Variants of a minibinder against a DUF429 protein

The target is a DUF429 domain-containing protein from Chloroflexota: MLFSSAAFIGIDPTAGRSPFTFAALDDERNLIALAEGELEDALTFIGNFPSAWVAVNAPARVNTGLERKRLEKETLTAHPLRGADLRLAERDLRERGISVSPTPSRVEACAGWVQMGFTLYKRLEKMGFKPYPTEAANCVWLETHPHACFCALLGQVPLPKPTLEGRLQRQVVLYDAGLRIKDPMDFFEEITRRRLRLGMMPMELIYPPDQLDALAAAHTAWMAAKRPDETMRLGAQEEGFITLPTRELKGKY

The starting binder has 64 residues in three helices: SLLKEVVRYLFKYVFLGGSEKYKKRLEKLYELAKEEYKKAKDKEDKEYYKLVAELAEERIKIIS

Backbone model:
């Protein structure tokens, strides 16, 4: 019988009927859950663990105007609003060529999936979760950005998320990072052995895109907990840090 | 064939980043392709396995 002392959970809020995709890893990065559900499904799952680190693919806070203030100090132009809806973390990512959605300054102006993220963060806080970085807390939440995670892990912009090659690329890099998930080389072995007949690709060996994002988030939670010196944070506390599973990012992707 | 083109495409784009992290996995694939080549009786099958072995070997050399 194996006992887990902690769970490292990634949550990808999306649109649709089961809007929360979540993945969970144990201390050794064995996959212990990979599912879709409603908010209460995710919270019930999280609540089963006495210690949990939850990484969410959604802004933790609305834009507080830090980038706008920086632009207003540094520009002599009449156009101080360009990029003003970017949090500092989002501006940093975009300057590196990493795509990221802006976060408006008011909740009601945010997209639905962002508002679902805010609801999730509020519920986690009510459950006693503390924002990362923190010292001696059993239950911790953090914001991450799986697309940026994959840029960091690959060293380049990944191939499009919904494509076969994009899903394989993401699964390869996560497997290589040490996640004990489906081995993407099994897909290559199957197509090598000519198990493909009349266009039947072994797609069951490849995770769907939202699950890959949740897995990247779960990995980031694990890295923040176990290898904080191999992670980085972008932005500022009051806007929410974006945490990434790398020591550094390239200047440009 | 279509399968050959899919395989060329995947090797070109999935392993494009070429890092030490992929080396052991590509070596496994290379050995698989060589084993299947030895077992294959059909000329077309031999050509396919040879292609896979060559693509894996090329990728290994890039990251070595």
């Amino acid at each position: 019988m194996l006992f887990s002392s902690a769970a490292f959970i990634g949550i990808d809020p999306t649109a649709g009927r089961s809007p929360f995709t979540f993945a969970a890893l144990d201390d050794e990065r064995n996959l212990i859950a990979l599912a879709e559900g409603e908010l209460e499904d995710a919270l019930t799952f999280i609540g089963n663990f006495p210690s949990a680190w939850v990484a969410v693919n959604a802004p933790a806070r609305v834009n507080t105007g830090l980038e706008r203030k920086r632009l207003e100090k540094e520009t002599l132009t009449a156009h101080p609003l360009r990029g003003a809806d970017l949090r500092l973390a989002e501006r940093d990512l975009r300057e590196r060529g990493i795509s990221v959605s802006p976060t408006p300054s008011r909740v009601e102006a945010c997209a639905g999936w962002v508002q679902m993220g805010f609801t999730l963060y509020k519920r986690l806080e009510k459950m006693g979760f503390k924002p990362y970085p923190t010292e001696a807390a059993n239950c911790v939440w953090l914001e991450t950005h799986p697309h940026a995670c994959f840029c960091a892990l690959l060293g380049q912009v990944p191939l499009p998320k919904p494509t076969l090659e994009g899903r394989l690329q993401r699964q390869v890099v996560l497997y290589d990072a040490g996640l004990r998930i489906k081995d993407p080389m099994d897909f290559f072995e199957e197509i090598t052995r000519r198990r493909l007949r009349l266009g039947m690709m072994p797609m069951e060996l490849i995770y769907p895109p939202d699950q890959l994002d949740a897995l990247a988030a779960a990995h980031t939670a694990w890295m923040a907990a176990k290898r904080p010196d191999e992670t980085m944070r972008l932005g500022a506390q009051e806007e929410g840090f974006i945490t990434l599973p790398t020591r550094e990012l390239k200047g440009k992707y | 064939s279509l399968l050959k083109e899919v395989v060329r495409y995947l090797f070109k784009y999935v392993f494009l980043g070429g890092s030490e992290k992929y080396k052991k996995r590509l070596e496994k694939l290379y050995e698989l392709a060589k084993e299947e080549y030895k077992k294959a009786k059909d000329k077309e099958d031999k050509e396919y396995y040879k292609l896979v072995a060559e693509l894996a070997e090329e990728r290994i050399k890039i990251i070595s």

The site is mostly helical. Target residues Leu164, Leu168, Val172, Met185 and Phe188 offer a hydrophobic surface, accompanied by acidic Glu165, Asp176, Asp183, Asp186 and Glu189, with Thr192, Arg193 and Arg195 further along. Below, residues numbered above 64 are the target's, and the rest are the binder's.

Every structure and effect on binding is computed rather than measured, reflecting how a predictive model judges the interface. Each mutant is made from, and compared with, the best design so far, called the parent.

Mutant 1. Do p.Phe15Val, p.Lys28Asn and p.Leu29Val push the predicted affinity up or down? Prediction: Down, and the parent stays. In the parent, Phe15 and Leu29 both rest on the target's Met185 and Phe188, while Lys28 forms a salt bridge with Glu189. The mutant cannot be placed reliably. The shorter valines may fall short of the hydrophobic surface, and asparagine lacks the charge, but these effects cannot be separated.

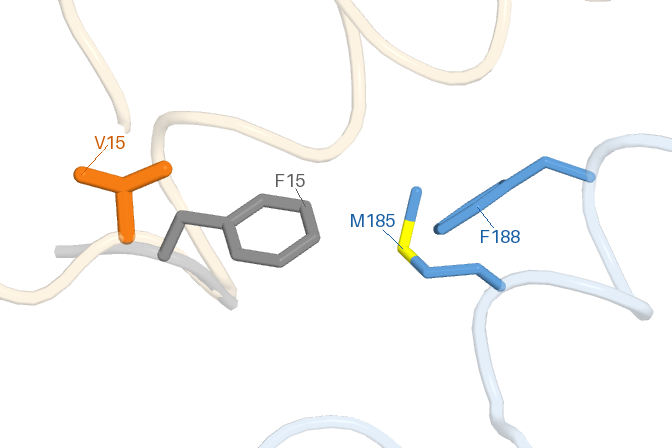
The binder's p.Phe15Val beside target Met185 and Phe188, with the old side chain gray, the new one orange and target residues blue. Here and below, any dashes link polar atoms that lie close in one sampled model; the text goes by what most predictions agree on, which may be fewer bonds.

Mutant 2. Should p.Arg25Lys be considered a downgrade from the parent? Prediction: Yes, a downgrade, so it is dropped. Arg25, in helix 2, lies against the target's Tyr175 and Met185 and pairs with both Asp176 and Asp183. With lysine, the binding arrangement is uncertain. Since the charge is preserved, arginine's broad guanidinium group, able to engage several carboxylates, probably matters.

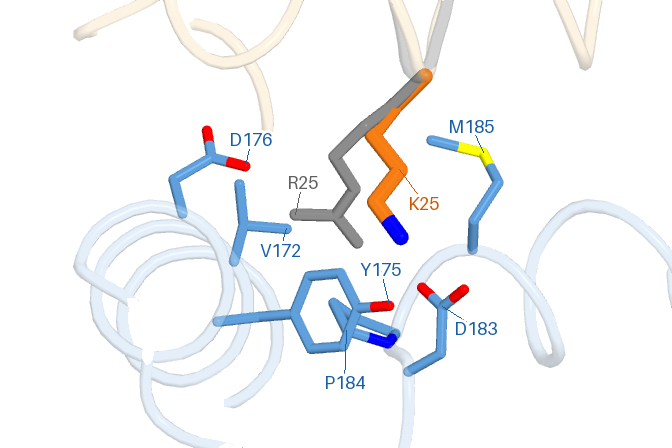
p.Arg25Lys overlaid on the parent's pose, near target Tyr175, Asp176, Asp183 and Met185.

Mutant 3. How would p.Leu26Phe change the binder's modelled engagement with the target? Prediction: It strengthens engagement, and this mutant becomes the parent. Leu26, in helix 2, has no lasting target contact, whereas phenylalanine reaches Met185, plausibly because aromatic rings sit well against methionine. Elsewhere, Leu16 meets Gln156, Lys21 hydrogen-bonds to the Asp176 backbone, and Tyr22 shifts from Asp176 to Tyr175. Tyr13 eases off Leu159, and Arg25 leaves Tyr175.

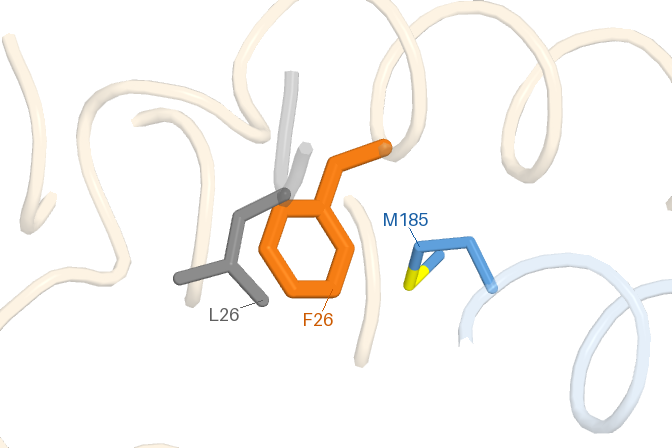
p.Leu26Phe beside target Met185.

Mutant 4. Which way does p.Tyr13Leu move the expected affinity? Prediction: Down, so tyrosine stays. Tyr13, in helix 1, only grazes the target's Leu159 and Gln169. Leu13 makes a backbone hydrogen bond to Gln169, while Val14 gains contact with Val172 and Leu29 with Met185. These apparent gains do not explain the decline.

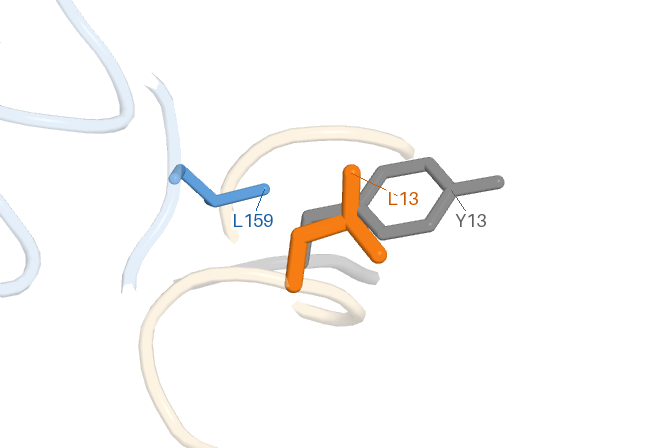
p.Tyr13Leu beside target Leu159.

Mutant 5. Is the combination of p.Leu29Asn, p.Tyr48Ser and p.Tyr49Gln a downgrade? Prediction: Yes, a large one, and it is discarded. Leu29 touches the target's Phe188, Glu189 and Thr192. In helix 3, Tyr48 hydrogen-bonds to the Ile191 backbone and Tyr49 leans on Thr192. No dependable complex emerges for the mutant. Three smaller, polar side chains probably strip away this packing, though none can be blamed individually.

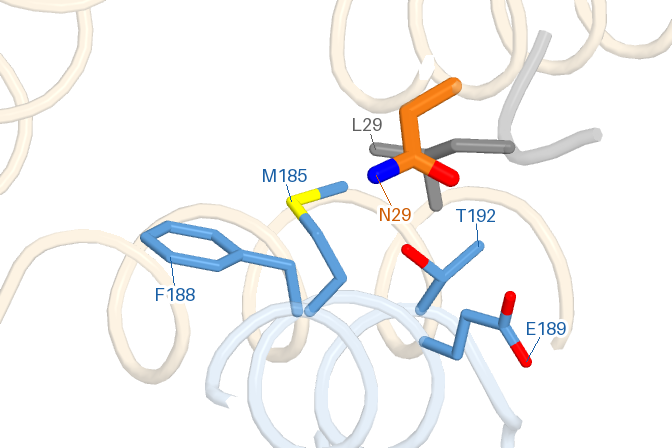
p.Leu29Asn overlaid on the parent's pose, near target Met185, Phe188, Glu189 and Thr192.

Mutant 6. What does p.Leu10Tyr do to computed engagement? Prediction: It weakens engagement greatly, and the parent stands. From helix 1, Leu10 nestles among the target's Leu164, Glu165, Leu168 and Phe188. With tyrosine, the binder finds no convincing position. The likely reason is that this largely nonpolar space cannot accommodate a longer, rigid side chain tipped with a hydroxyl.

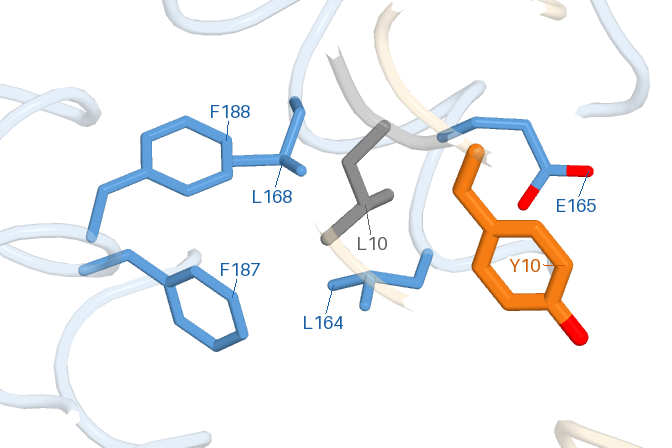
p.Leu10Tyr among target Leu164, Glu165, Leu168, Phe187 and Phe188.

Mutant 7. Do p.Tyr9Met, p.Tyr22Phe and p.Asp45Ile raise or lower the predicted affinity? Prediction: They lower it sharply, and the mutant is set aside. Tyr9 touches and hydrogen-bonds to the target's Glu165, and Tyr22 sits on Val172, Tyr175 and Met185. Asp45, in helix 3, has no consistent target partner. The mutant's placement is unresolved, so the contacts cannot identify the costly mutation.

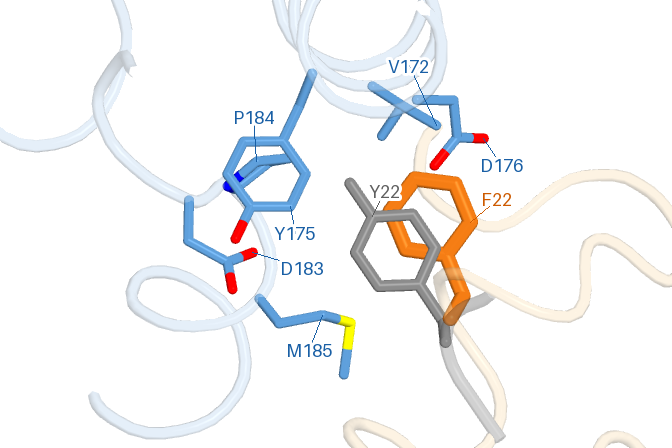
p.Tyr22Phe overlaid on the parent's pose, near target Val172, Tyr175 and Met185.

Mutant 8. Should p.Arg25Phe, p.Phe26Lys and p.Val52Gln together count as a step down? Prediction: Yes, a steep one, and none is kept. In this parent, Arg25 forms salt bridges with the target's Asp183, Asp186 and Glu189, and joins Phe26 against Met185. Val52 touches Thr192. The mutant yields no trustworthy complex. Losing the salt bridges and making two nonpolar contacts polar could both contribute.

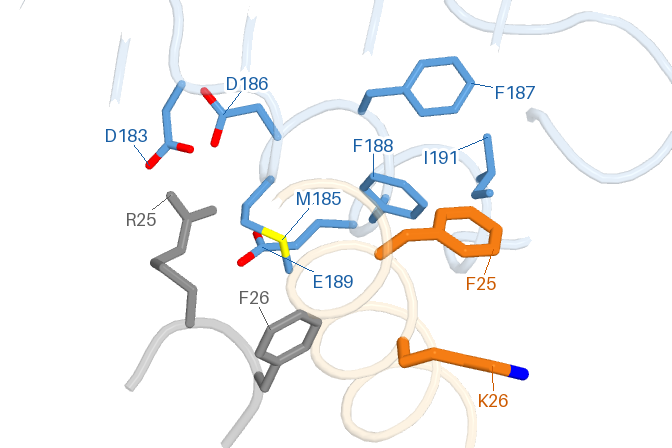
p.Arg25Phe and p.Phe26Lys overlaid on the parent's pose, near target Asp183, Met185, Asp186 and Glu189.

Mutant 9. How would p.Arg25Tyr alter modelled engagement? Prediction: It weakens engagement severely, so arginine stays. The mutant has no well-defined position on the target. Tyrosine might still cover Met185, but a neutral ring cannot replace the salt bridges to Asp183, Asp186 and Glu189. Together with mutant 2, this suggests that both arginine's charge and its shape count.

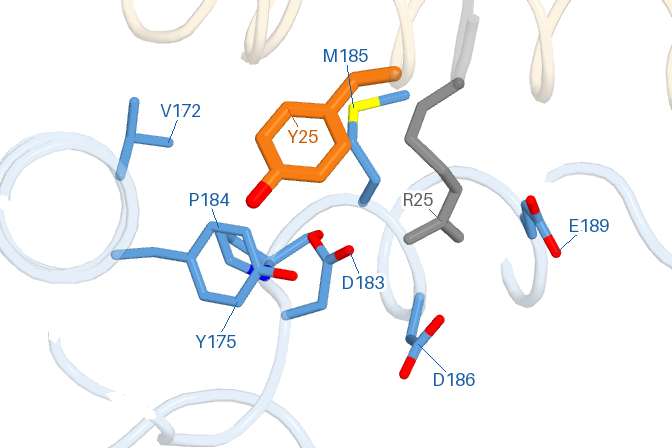
p.Arg25Tyr overlaid on the parent's pose, near target Asp183, Met185, Asp186 and Glu189.

Mutant 10. Do p.Tyr9Glu, p.Gly18Arg and p.Tyr22Phe send the expected affinity up or down? Prediction: Up, and all three pass into the new parent. Glu9 gives up tyrosine's contacts with the target's Glu165, and loop position 18 has no persistent contact before or after. Phe22 keeps Val172, Tyr175 and Met185 and adds Pro184, while Tyr13 settles on Leu159 and Val14 on Val172. Better nonpolar packing may explain the gain, but no mutation is isolated. Mutant 7 shares p.Tyr22Phe, so its decline more likely involves Met9 or Ile45.

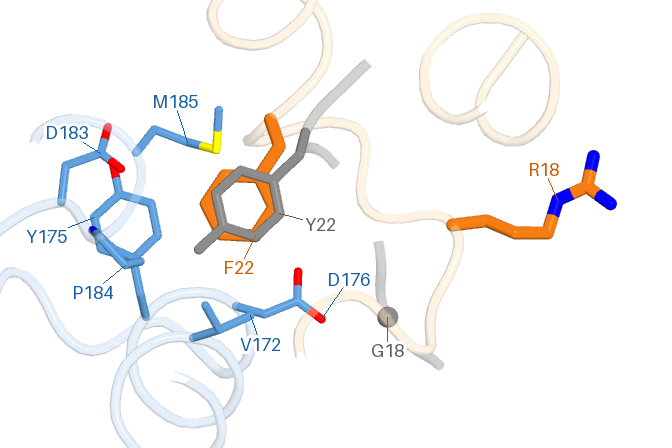
p.Tyr22Phe and p.Gly18Arg, shown with target Val172, Tyr175, Pro184 and Met185.

Mutant 11. Is a mutant carrying p.Val7Ile, p.Phe22Trp and p.Val52Ile a downgrade? Prediction: Yes, and the parent is retained. Position 7 skims the target's Ile191 either way. Trp22 keeps phenylalanine's partners and adds packing and a hydrogen bond with Asp176. However, Ile52 only brushes Thr192, where valine packs, Leu29 trades Thr192 for Met185, and Leu2 loses Leu198. The added bulk may gain contact in one place while loosening it in others.

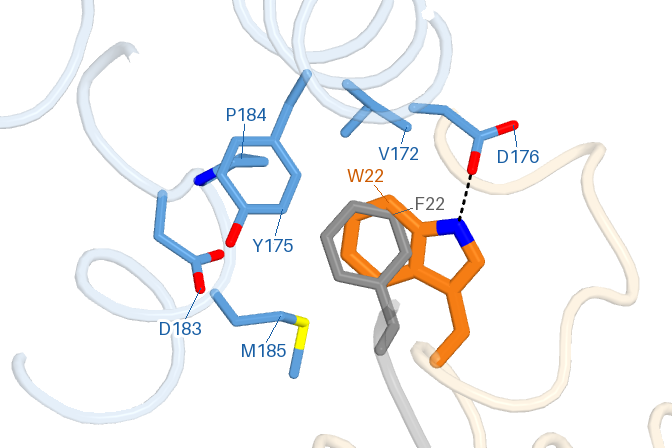
p.Phe22Trp beside target Val172, Tyr175, Asp176, Pro184 and Met185.

Mutant 12. What happens to computed engagement with p.Val7Thr, p.Leu32Tyr and p.Val52Ser? Prediction: It becomes much weaker, and the mutant is dropped. Leu32, in helix 2, lies against the target's Glu189, Thr192 and Arg193. Val52 also meets Thr192, and Val7 grazes Ile191. The mutant cannot be positioned with confidence. Tyrosine may crowd the Thr192 region, or the polar replacements for valine may loosen the binder's own fold.

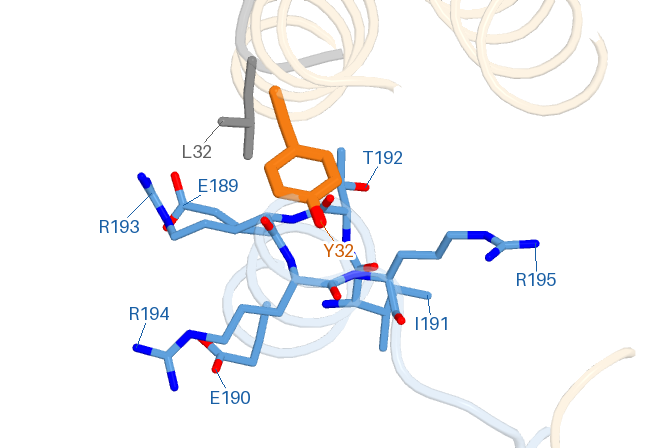
p.Leu32Tyr overlaid on the parent's pose, near target Glu189, Thr192 and Arg193.

Mutant 13. Does the predicted affinity rise or fall with p.Leu2Val, p.Val7Met and p.Tyr49Gln? Prediction: It falls a long way, leaving the parent in place. Leu2 contacts the target's Leu198, Val7 lightly touches Ile191, and Tyr49 covers Thr192 and Arg195. No reliable arrangement emerges for the mutant. Smaller side chains at positions 2 and 49 may forfeit packing, while methionine's part is unknown.

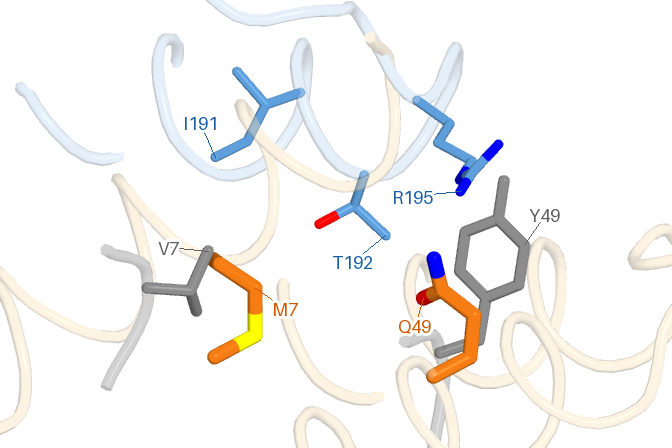
p.Tyr49Gln and p.Val7Met overlaid on the parent's pose, near target Ile191, Thr192 and Arg195.

Mutant 14. Do p.Arg25Lys, p.Lys28Glu and p.Leu32Glu amount to a downgrade? Prediction: Yes, a major one, and they are discarded. Arg25 and Lys28 both pair with the target's Glu189, which Leu32 also touches. Although the mutant's placement is uncertain, two new carboxylates would probably repel this acidic stretch, outweighing any relief from removing Lys28's positive charge near Arg193. Also, p.Arg25Lys is unfavorable by itself in mutant 2.

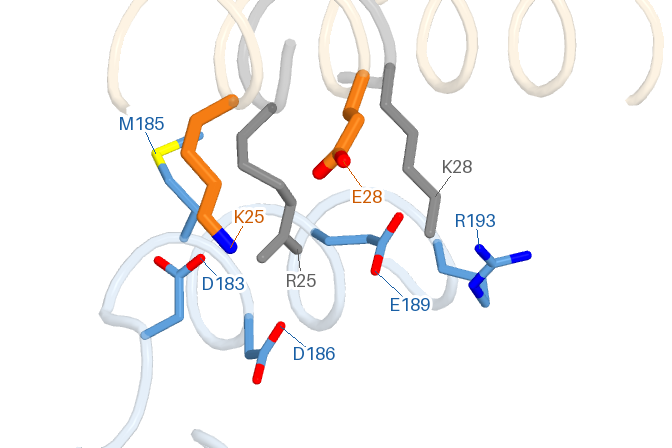
p.Arg25Lys and p.Lys28Glu overlaid on the parent's pose, near target Asp183, Asp186, Glu189 and Arg193.

Mutant 15. How would p.Phe15Tyr, p.Lys28Gln and p.Tyr48Asp affect modelled engagement? Prediction: They weaken it greatly, so the parent remains. Phe15 reaches from a loop onto the target's Val172, Met185 and Phe188, Lys28 pairs with Glu189, and Tyr48 skims Ile191, Thr192 and Arg195. The mutant gives no convincing complex. A buried hydroxyl, a missing salt bridge and a lost ring are all plausible costs.

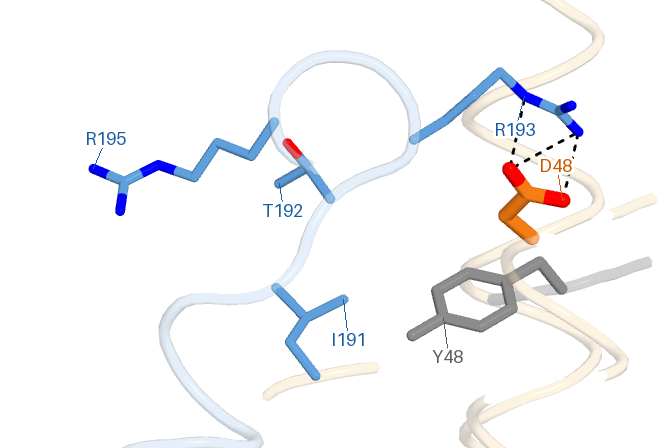
p.Tyr48Asp beside target Ile191, Thr192, Arg193 and Arg195.

Mutant 16. Does p.Tyr13Gln push the expected affinity up or down? Prediction: Up, and the mutation is kept. Like tyrosine, Gln13 rests on the target's Leu159 and makes a backbone hydrogen bond to Gln169, so the contacts leave the gain unexplained. A flexible, polar, helix-friendly side chain may suit this position better than tyrosine or the leucine of mutant 4.

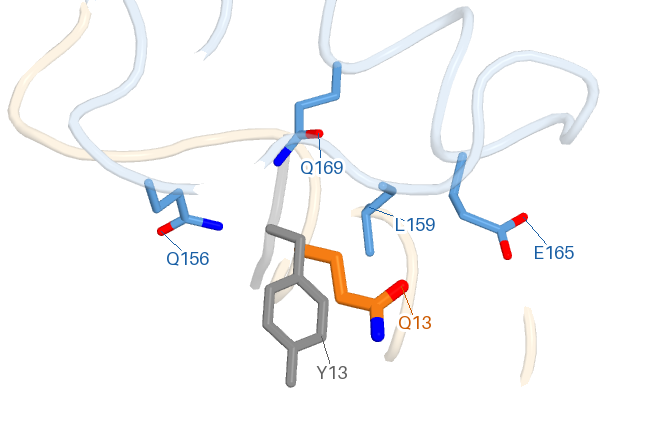
p.Tyr13Gln beside target Gln156, Leu159, Glu165 and Gln169.

Mutant 16 is the best overall and is predicted to bind far better than the start. It carries p.Tyr9Glu, p.Tyr13Gln, p.Gly18Arg, p.Tyr22Phe and p.Leu26Phe: SLLKEVVRELFKQVFLGRSEKFKKRFEKLYELAKEEYKKAKDKEDKEYYKLVAELAEERIKIIS

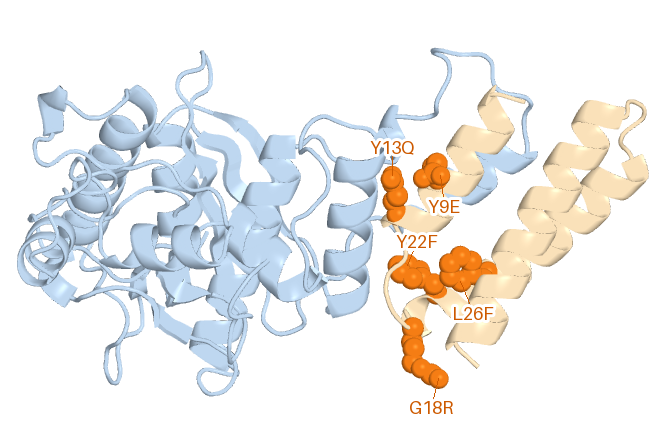
The final complex, with the target pale blue, the binder pale orange and side chains that differ from the start as orange spheres.

The predictions favor a binder that covers the target's hydrophobic surface with well-fitted nonpolar side chains: Leu10 and Val14 near Leu168, and Phe15, Phe22, Phe26 and Leu29 around Met185. Beside these, they favor Arg25 facing Asp183, Asp186 and Glu189, with Lys28 also pairing with Glu189. Single mutations support leucine at 10, glutamine at 13, arginine at 25 and phenylalanine at 26. The other preferences rest on contacts and combined mutations, so they are less certain. These include Leu32, Tyr49 and Val52 around the target's Thr192, and Asp42 and Asp45, which form salt bridges with Arg195 in the final model.

The predictions disfavor tyrosine at position 10 and every tested replacement of Arg25, even lysine. More tentatively, they argue against acidic residues opposite the target's Glu189, and against smaller or more polar side chains where the binder covers Met185, Phe188 and Thr192.